The target is an Arm DNA-binding domain-containing protein from Pseudoalteromonas, represented by this sequence: MASIKVKLTESILKNIPLEITKINDTEISGFYLNVGKPNKEGKRSQVYYLYYRLGGRGSRERRLALGSSSVITVSEARQLAKQYIGDVSRGIDVFYKRKKLR

The starting design is a 75-residue minibinder: QQQQQQLRKERKRLQQQNKELRKMIKYLRKKMAKTPEGGAERAADERIIKFLQFLLRESERELEELEKLEQEQQQ

This is the structural model for those sequences.
């Protein structure tokens, strides 16, 4: 079992078993939490992502990192996901837009 | 009115989510019955079940609150 589907909340972040590496949000399609393997100290990274596709047949898949759970809240990540989904629906390549902000 | 519809939509989403969680728990229990006791695979499945049960408890609590609010709105 590598992934599950449930609404992401702050309360679930503490107790994610080693066998689960991805939690897909039930509210926003494509919004998910990626949970890494434990490092030397037993700590696992927790990073929010948005998965989406650009275009039609032969469409490109994108996975956009929204931020670490140590830096942003679930609410902030959800808000960012909503914003980017809106941009994608208008034909904006959010991947390219984010690179320009660097 | 708009608030009432949002509550019903959220309740249905939680009900569907709970259905899927219960299906997954049932599947894992059947899988465990076919694997050796005390093995790493069974222990892993048990950890996942515990987490899913935690998620169900949280979701059921939220669902109770939504159902209560919906009934109050209908009064």
């Amino acid at each position: 079992m590598a992934s599950i589907k449930v609404k992401l909340t702050e309360s679930i972040l503490k107790n994610i078993p080693l066998e689960i590496t991805k939690i897909n949000d039930t509210e926003i399609s494509g919004f998910y939490l990626n949970v890494g393997k434990p490092n030397k100290e037993g700590k696992r990274s927790q990073v929010y992502y948005l998965y989406y596709r650009l275009g039609g047949r032969g469409s490109r898949e994108r996975r956009l990192a929204l931020g670490s759970s140590s830096v942003i809240t679930v609410s902030e990540a959800r808000q960012l996901a909503k914003q980017y989904i809106g941009d994608v629906s208008r034909g904006i390549d959010v991947f390219y837009k984010r690179k320009k902000l660097r | 009115q708009q608030q009432q519809q949002q509550l019903r939509k959220e309740r249905k989403r939680l009900q569907q989510q709970n259905k899927e969680l219960r299906k997954m728990i049932k599947y894992l229990r059947k899988k465990m019955a076919k694997t050796p006791e005390g093995g790493a695979e069974r222990a892993a499945d048990e950890r996942i079940i515990k987490f899913l049960q935690f998620l169900l408890r949280e979701s059921e609590r939220e669902l109770e609150e939504l159902e209560k609010l919906e009934q109050e709105q209908q009064q």

The site combines a hydrophobic patch, formed by target Ile4, Val6, Ile12, Ile16, Pro17, Ile20 and Ile23, with polar groups from target Lys7, Ser11, Glu19, Thr26 and Glu27. The binder's first helix runs past target Lys7, Thr26 and Met1, while its second lies across the patch. All structures and outcomes described here are computed predictions, untested by experiment.

Ala44Val and Phe51Asn, when placed in the starting design, shift predicted binding very unfavorably. On the binder's second helix, Ala44 rests against target Glu19, and Phe51 sits among target Ile4, Ile16, Pro17, Ile20 and Ile23. The variant cannot be placed reliably on the target. A small polar amide is probably a poor substitute for a ring in such oily surroundings, though the valine may contribute.

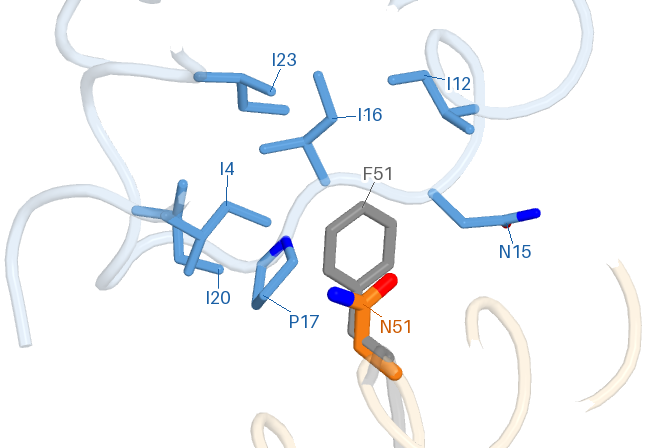
Phe51Asn laid onto the earlier pose, with the old side chain gray, the new one orange and target residues, including Ile4, Ile16 and Ile20, blue. Here and below, any dashes link polar atoms that lie close in one sampled model; some don't hold up in repeat predictions, and the text doesn't count them.

The model suggests that Ala44Val with Leu55His leaves affinity far lower than before. Binder Leu55 originally meets target Val6 and Ile12, and after the swaps no dependable binding mode emerges. Histidine's polar ring may suit those aliphatic partners badly, but Ala44Val is again present and could share the blame.

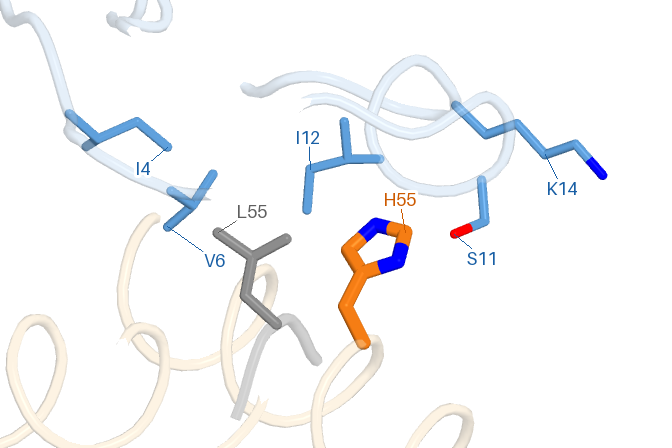
Leu55His beside target Ile4, Val6 and Ile12.

The Glu10Ala, Phe51Leu variant is predicted to be a much weaker binder than the baseline, still the starting design. It removes both the first-helix carboxylate that pairs with target Lys7 and the ring in the hydrophobic patch, and its placement is uncertain. Since leucine is also nonpolar, size and shape may matter at binder position 51.

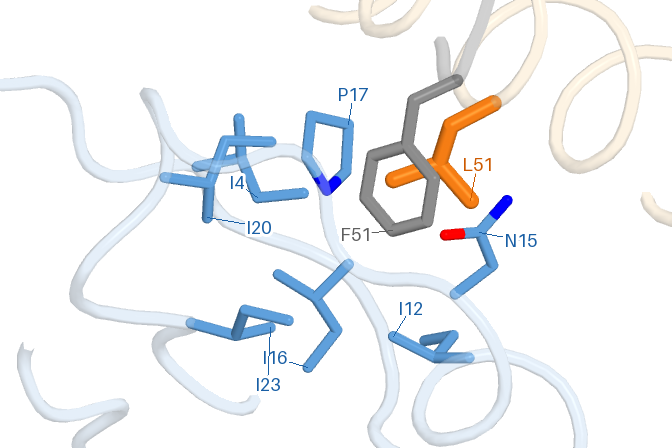
Phe51Leu among target Ile4, Ile16, Pro17 and Ile20.

The binder bearing Leu56Ile and Glu65Gln outperforms the baseline in the prediction, and both swaps are carried forward. Neither second-helix position touches the target consistently, before or after. Elsewhere, binder Glu58 gains a hydrogen bond to target Ser11, while binder Glu10 comes near the like-charged target Glu27. The effect may be indirect, as the contacts offer no clear explanation.

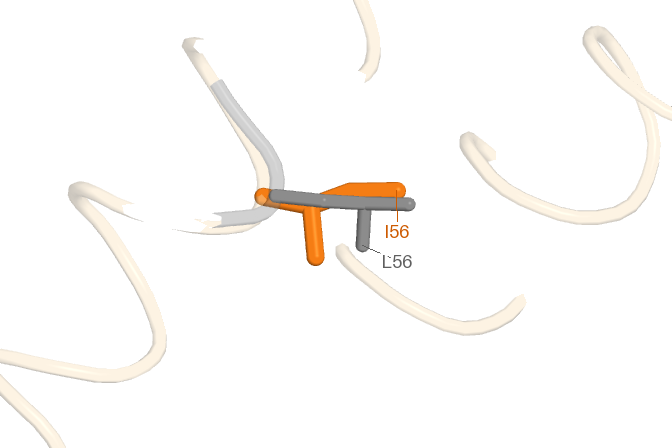
Leu56Ile, with no target residue near enough to be drawn.

Once Phe54Val and Glu62Gln are made, the binder is expected to grip the target far more loosely than the new baseline does. On its second helix, Phe54 lies against target Ser11 and Ile12, and Glu62 forms a salt bridge with target Lys7. Neither replacement keeps a lasting contact, and binder Glu10 also parts from that lysine. Valine presumably lacks the reach, and glutamine lacks the charge.

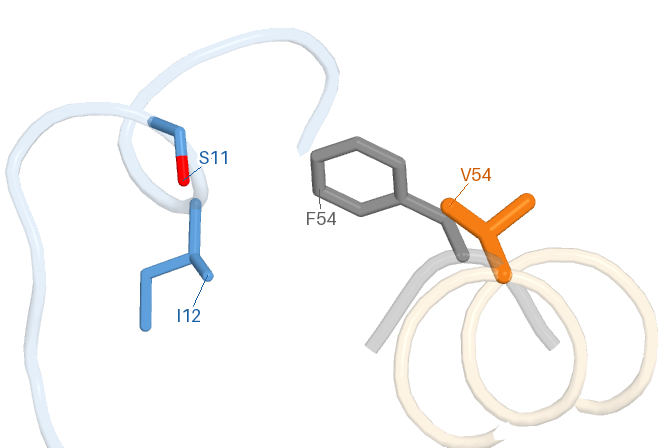
Phe54Val with target Ser11 and Ile12.

Under Phe54Leu and Glu58Arg, computed affinity goes down sharply. Leucine fails to maintain the ring's packing against target Ser11 and Ile12. Arginine only grazes the same residues, where the glutamate had hydrogen-bonded to the serine. Either loss could matter, and a new contact between binder Ile48 and target Ile20 does not compensate.

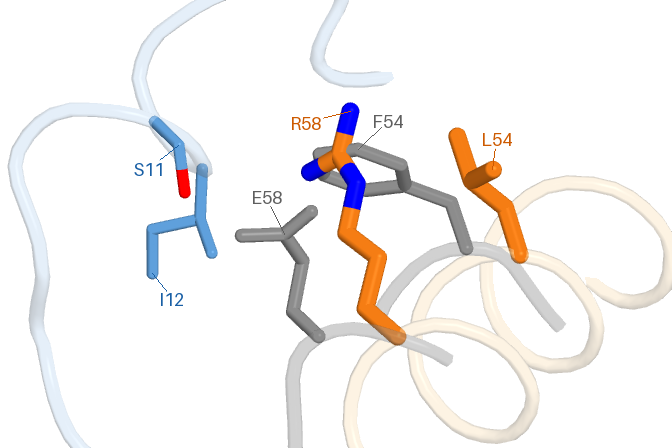
Glu58Arg and Phe54Leu beside target Ser11 and Ile12.

Arg47Pro and Phe54Met, introduced into the baseline, move predicted binding strongly in the unfavorable direction. Proline still touches target Glu19 but cannot make arginine's salt bridge, and it may distort the binder's second helix. Methionine, though long and nonpolar, does not hold the phenylalanine's place against target Ser11 and Ile12.

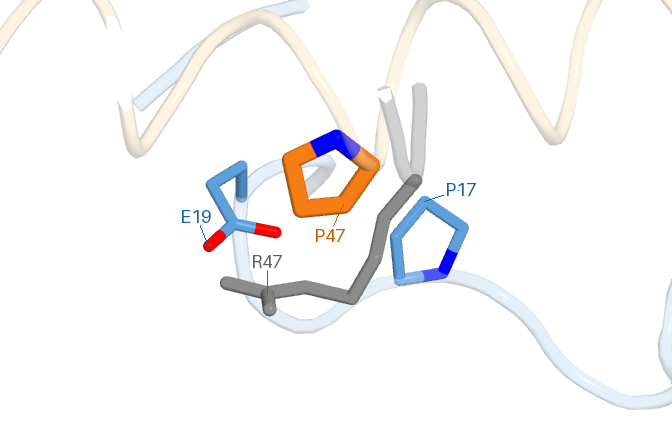
Arg47Pro near target Pro17 and Glu19.

Modelling indicates that Ala44Gly with Phe51Gln leaves affinity much lower than before. No credible complex forms, so the new contacts are unknown. Glycine removes the methyl group that met target Glu19 and tends to loosen helices, while glutamine offers an amide to the hydrophobic patch, plausibly the same mismatch as asparagine.

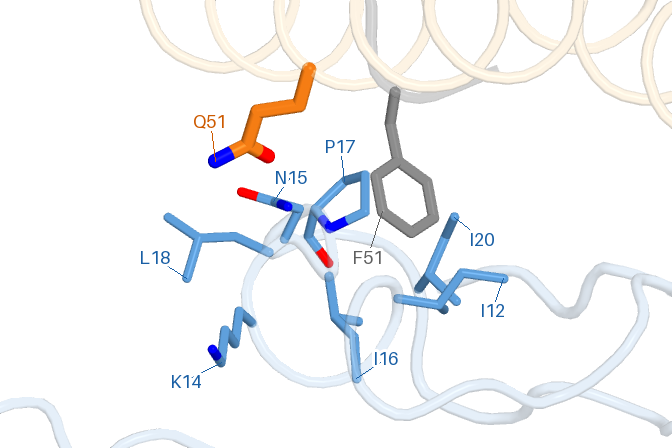
Phe51Gln with target Ile12, Ile16, Pro17 and Ile20.

The Gln17Arg, Glu58Tyr variant is modelled as a far weaker binder than the baseline. Gln17, on the binder's first helix, fits against target Val6 and Thr26 and hydrogen-bonds to that threonine and the backbone of target Lys7; binder Glu58 bonds to target Ser11. Bulkier residues may fit these polar spots poorly, but without a trustworthy pose this remains conjecture.

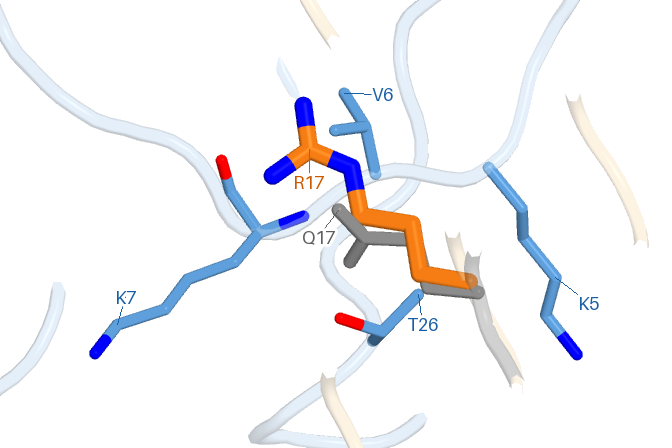
Gln17Arg laid onto the earlier pose, with target Val6, Lys7 and Thr26.

The binder bearing Ile48Lys and Glu62Tyr is predicted to underperform the baseline by a wide margin. Its second-helix Ile48 had leaned on target Met1 and Glu19, whereas lysine finds no stable partner. Tyrosine exchanges the salt bridge with target Lys7 for packing against target Thr26. The whole pose shifts, with binder Glu10 now pairing with target Lys5, suggesting that one or both original residues help position the helices.

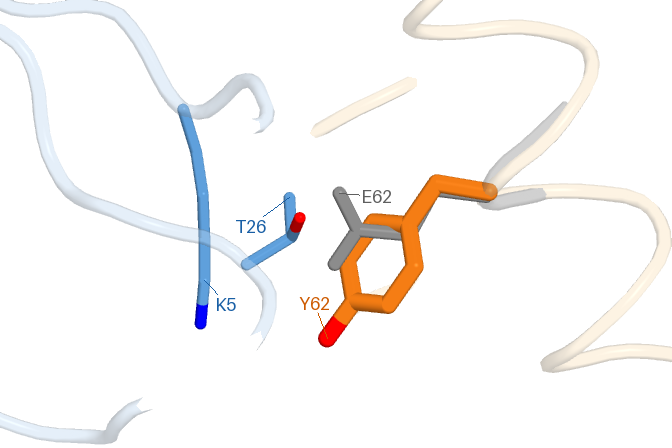
Glu62Tyr with target Lys5 and Thr26, the old binder laid onto the new pose.

With Arg13Leu and Leu52Trp in place, the binder is expected to hold the target much more loosely than the baseline does. On the first helix, leucine gives up arginine's contacts with target Thr26 and Glu27, and nearby binder Gln17 also lets go of the threonine. On the second, tryptophan keeps the contact with target Ile4 and adds target Met1. That extra packing apparently cannot offset the losses, or the large ring may itself disturb the fit.

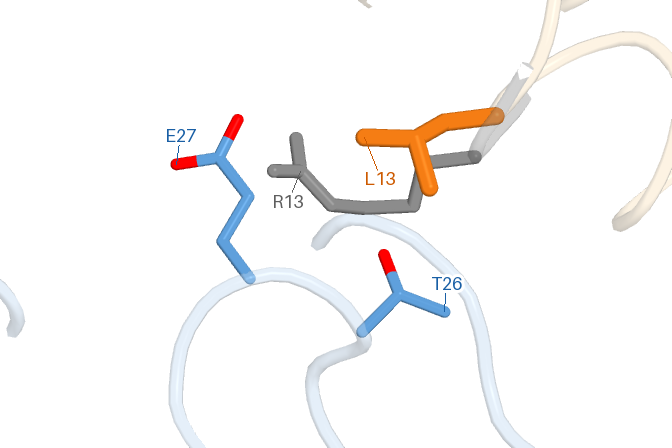
Arg13Leu beside target Thr26 and Glu27.

Under Gln17Ile and Ile48Leu, predicted affinity falls steeply. Isoleucine preserves packing with target Val6 and Thr26 but cannot form glutamine's hydrogen bonds. Binder Leu48 keeps target Met1 and trades target Glu19 for Pro17 and Ile20, while binder Phe51 loses target Ile23. The cost could lie in the lost polarity or in rearranged packing around the ring.

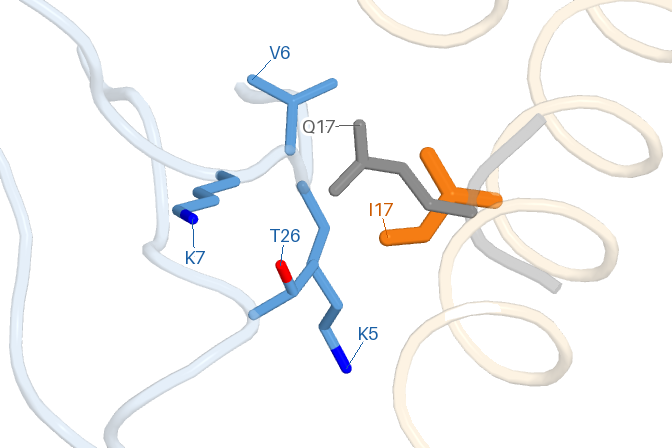
Gln17Ile with target Val6, Lys7 and Thr26.

Ile48Tyr and Phe54Gln, when placed in the baseline, shift modelled binding very unfavorably. Tyrosine leaves target Met1 and spreads over target Ala2, Ile4, Glu19 and Ile20, and binder Arg47 loses its salt bridge to that glutamate. Glutamine, like the other replacements for binder Phe54, makes no persistent contact. Broader coverage in one place seems not to repay these losses.

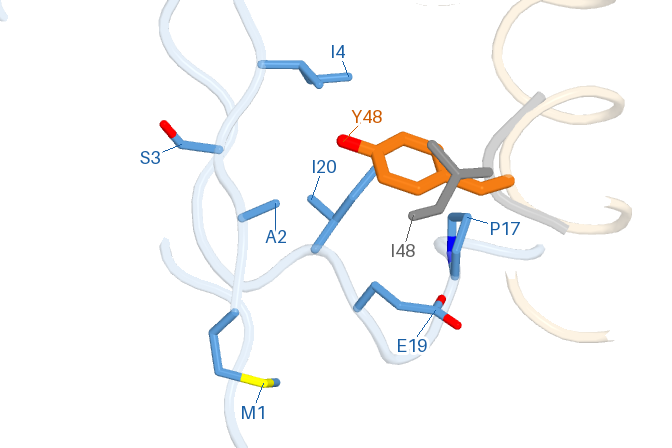
Ile48Tyr among target Met1, Ala2, Ile4, Glu19 and Ile20.

The model suggests that Glu10Ser with Leu55Val leaves affinity higher than before, and both swaps join the baseline. Serine forgoes the salt bridge with target Lys7 but also removes a negative charge near target Glu27, which now pairs with binder Arg13. Valine retains target Val6 and releases target Ile12, which binder Phe51 picks up. Binder Leu21 also reaches target Val6, although binder Arg13 and Gln17 lose target Thr26. Relieved repulsion and a closer hydrophobic fit are both plausible causes.

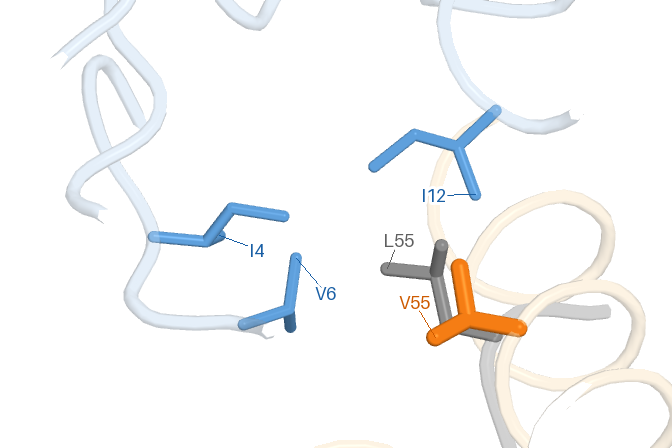
Leu55Val beside target Ile4, Val6 and Ile12.

The Phe51Leu, Glu62Leu variant is a far weaker binder, by prediction, than this updated baseline. It replaces a ring now surrounded by target Ile4, Ile12, Asn15, Ile16, Pro17 and Ile20, and removes the charge paired with target Lys7. No reliable placement results. This echoes the earlier Phe51Leu variant, although each also sacrifices a salt bridge to that lysine.

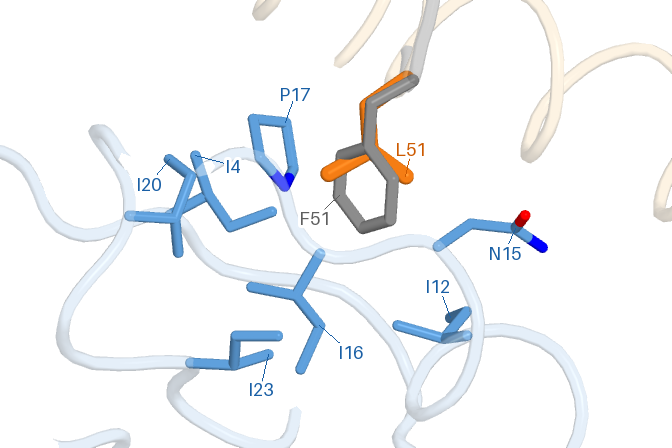
Phe51Leu with target Ile4, Ile12, Asn15, Ile16, Pro17 and Ile20.

The binder bearing Gln2Arg and Gln17Thr is predicted to perform about like the baseline, and neither swap is kept. Binder position 2 has no regular target contact in either form. Threonine stays against target Val6 but loses the hydrogen bond to the backbone of target Lys7, while binder Leu14 gains packing with that lysine. The bond therefore seems dispensable here, which cautions against blaming the Gln17Ile result on hydrogen bonds alone.

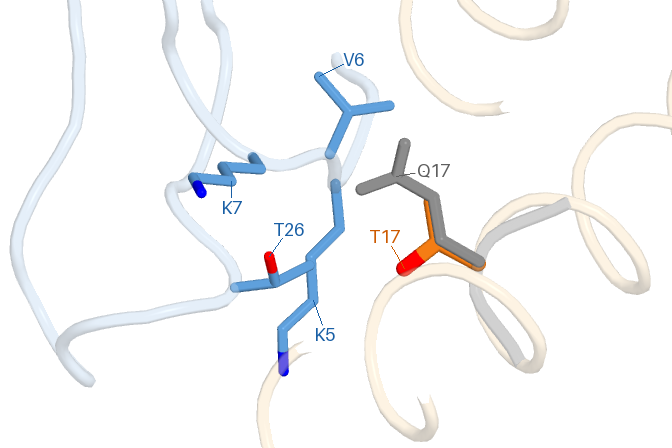
Gln17Thr with target Val6, Lys7 and Thr26.

The best design overall carries Glu10Ser, Leu55Val, Leu56Ile and Glu65Gln, and is predicted to bind better than the start, through a confidently modelled interface: QQQQQQLRKSRKRLQQQNKELRKMIKYLRKKMAKTPEGGAERAADERIIKFLQFVIRESERELEQLEKLEQEQQQ

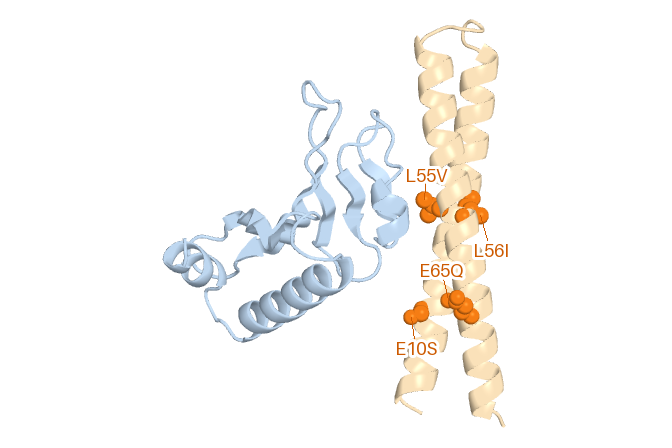
The whole final complex, with the target pale blue, the binder pale orange and the side chains that differ from the start as orange spheres.

Because the swaps come in pairs, the preferences of single positions remain inferences. The predictions favor a binder whose second helix presents phenylalanine at position 51 to the isoleucine-rich patch and at position 54 to target Ser11 and Ile12. Every variant replacing either ring, whether with an aliphatic or a polar residue, fares much worse. Around these rings they favor alanine at 44, isoleucine at 48 against target Met1 and Glu19, and a compact hydrophobe such as valine at 55 against target Val6.

At the polar margins, the predictions favor complementary partners: binder Arg47 for target Glu19, binder Arg13 for target Glu27, binder Glu62 for target Lys7 and binder Glu58 for target Ser11. Binder position 17 accepts glutamine or threonine, and position 10 does well with a small neutral serine. They argue against acidic groups near target Glu27, polar side chains in the hydrophobic patch, proline or glycine in the contacting helix, and added bulk that comes at the expense of existing contacts.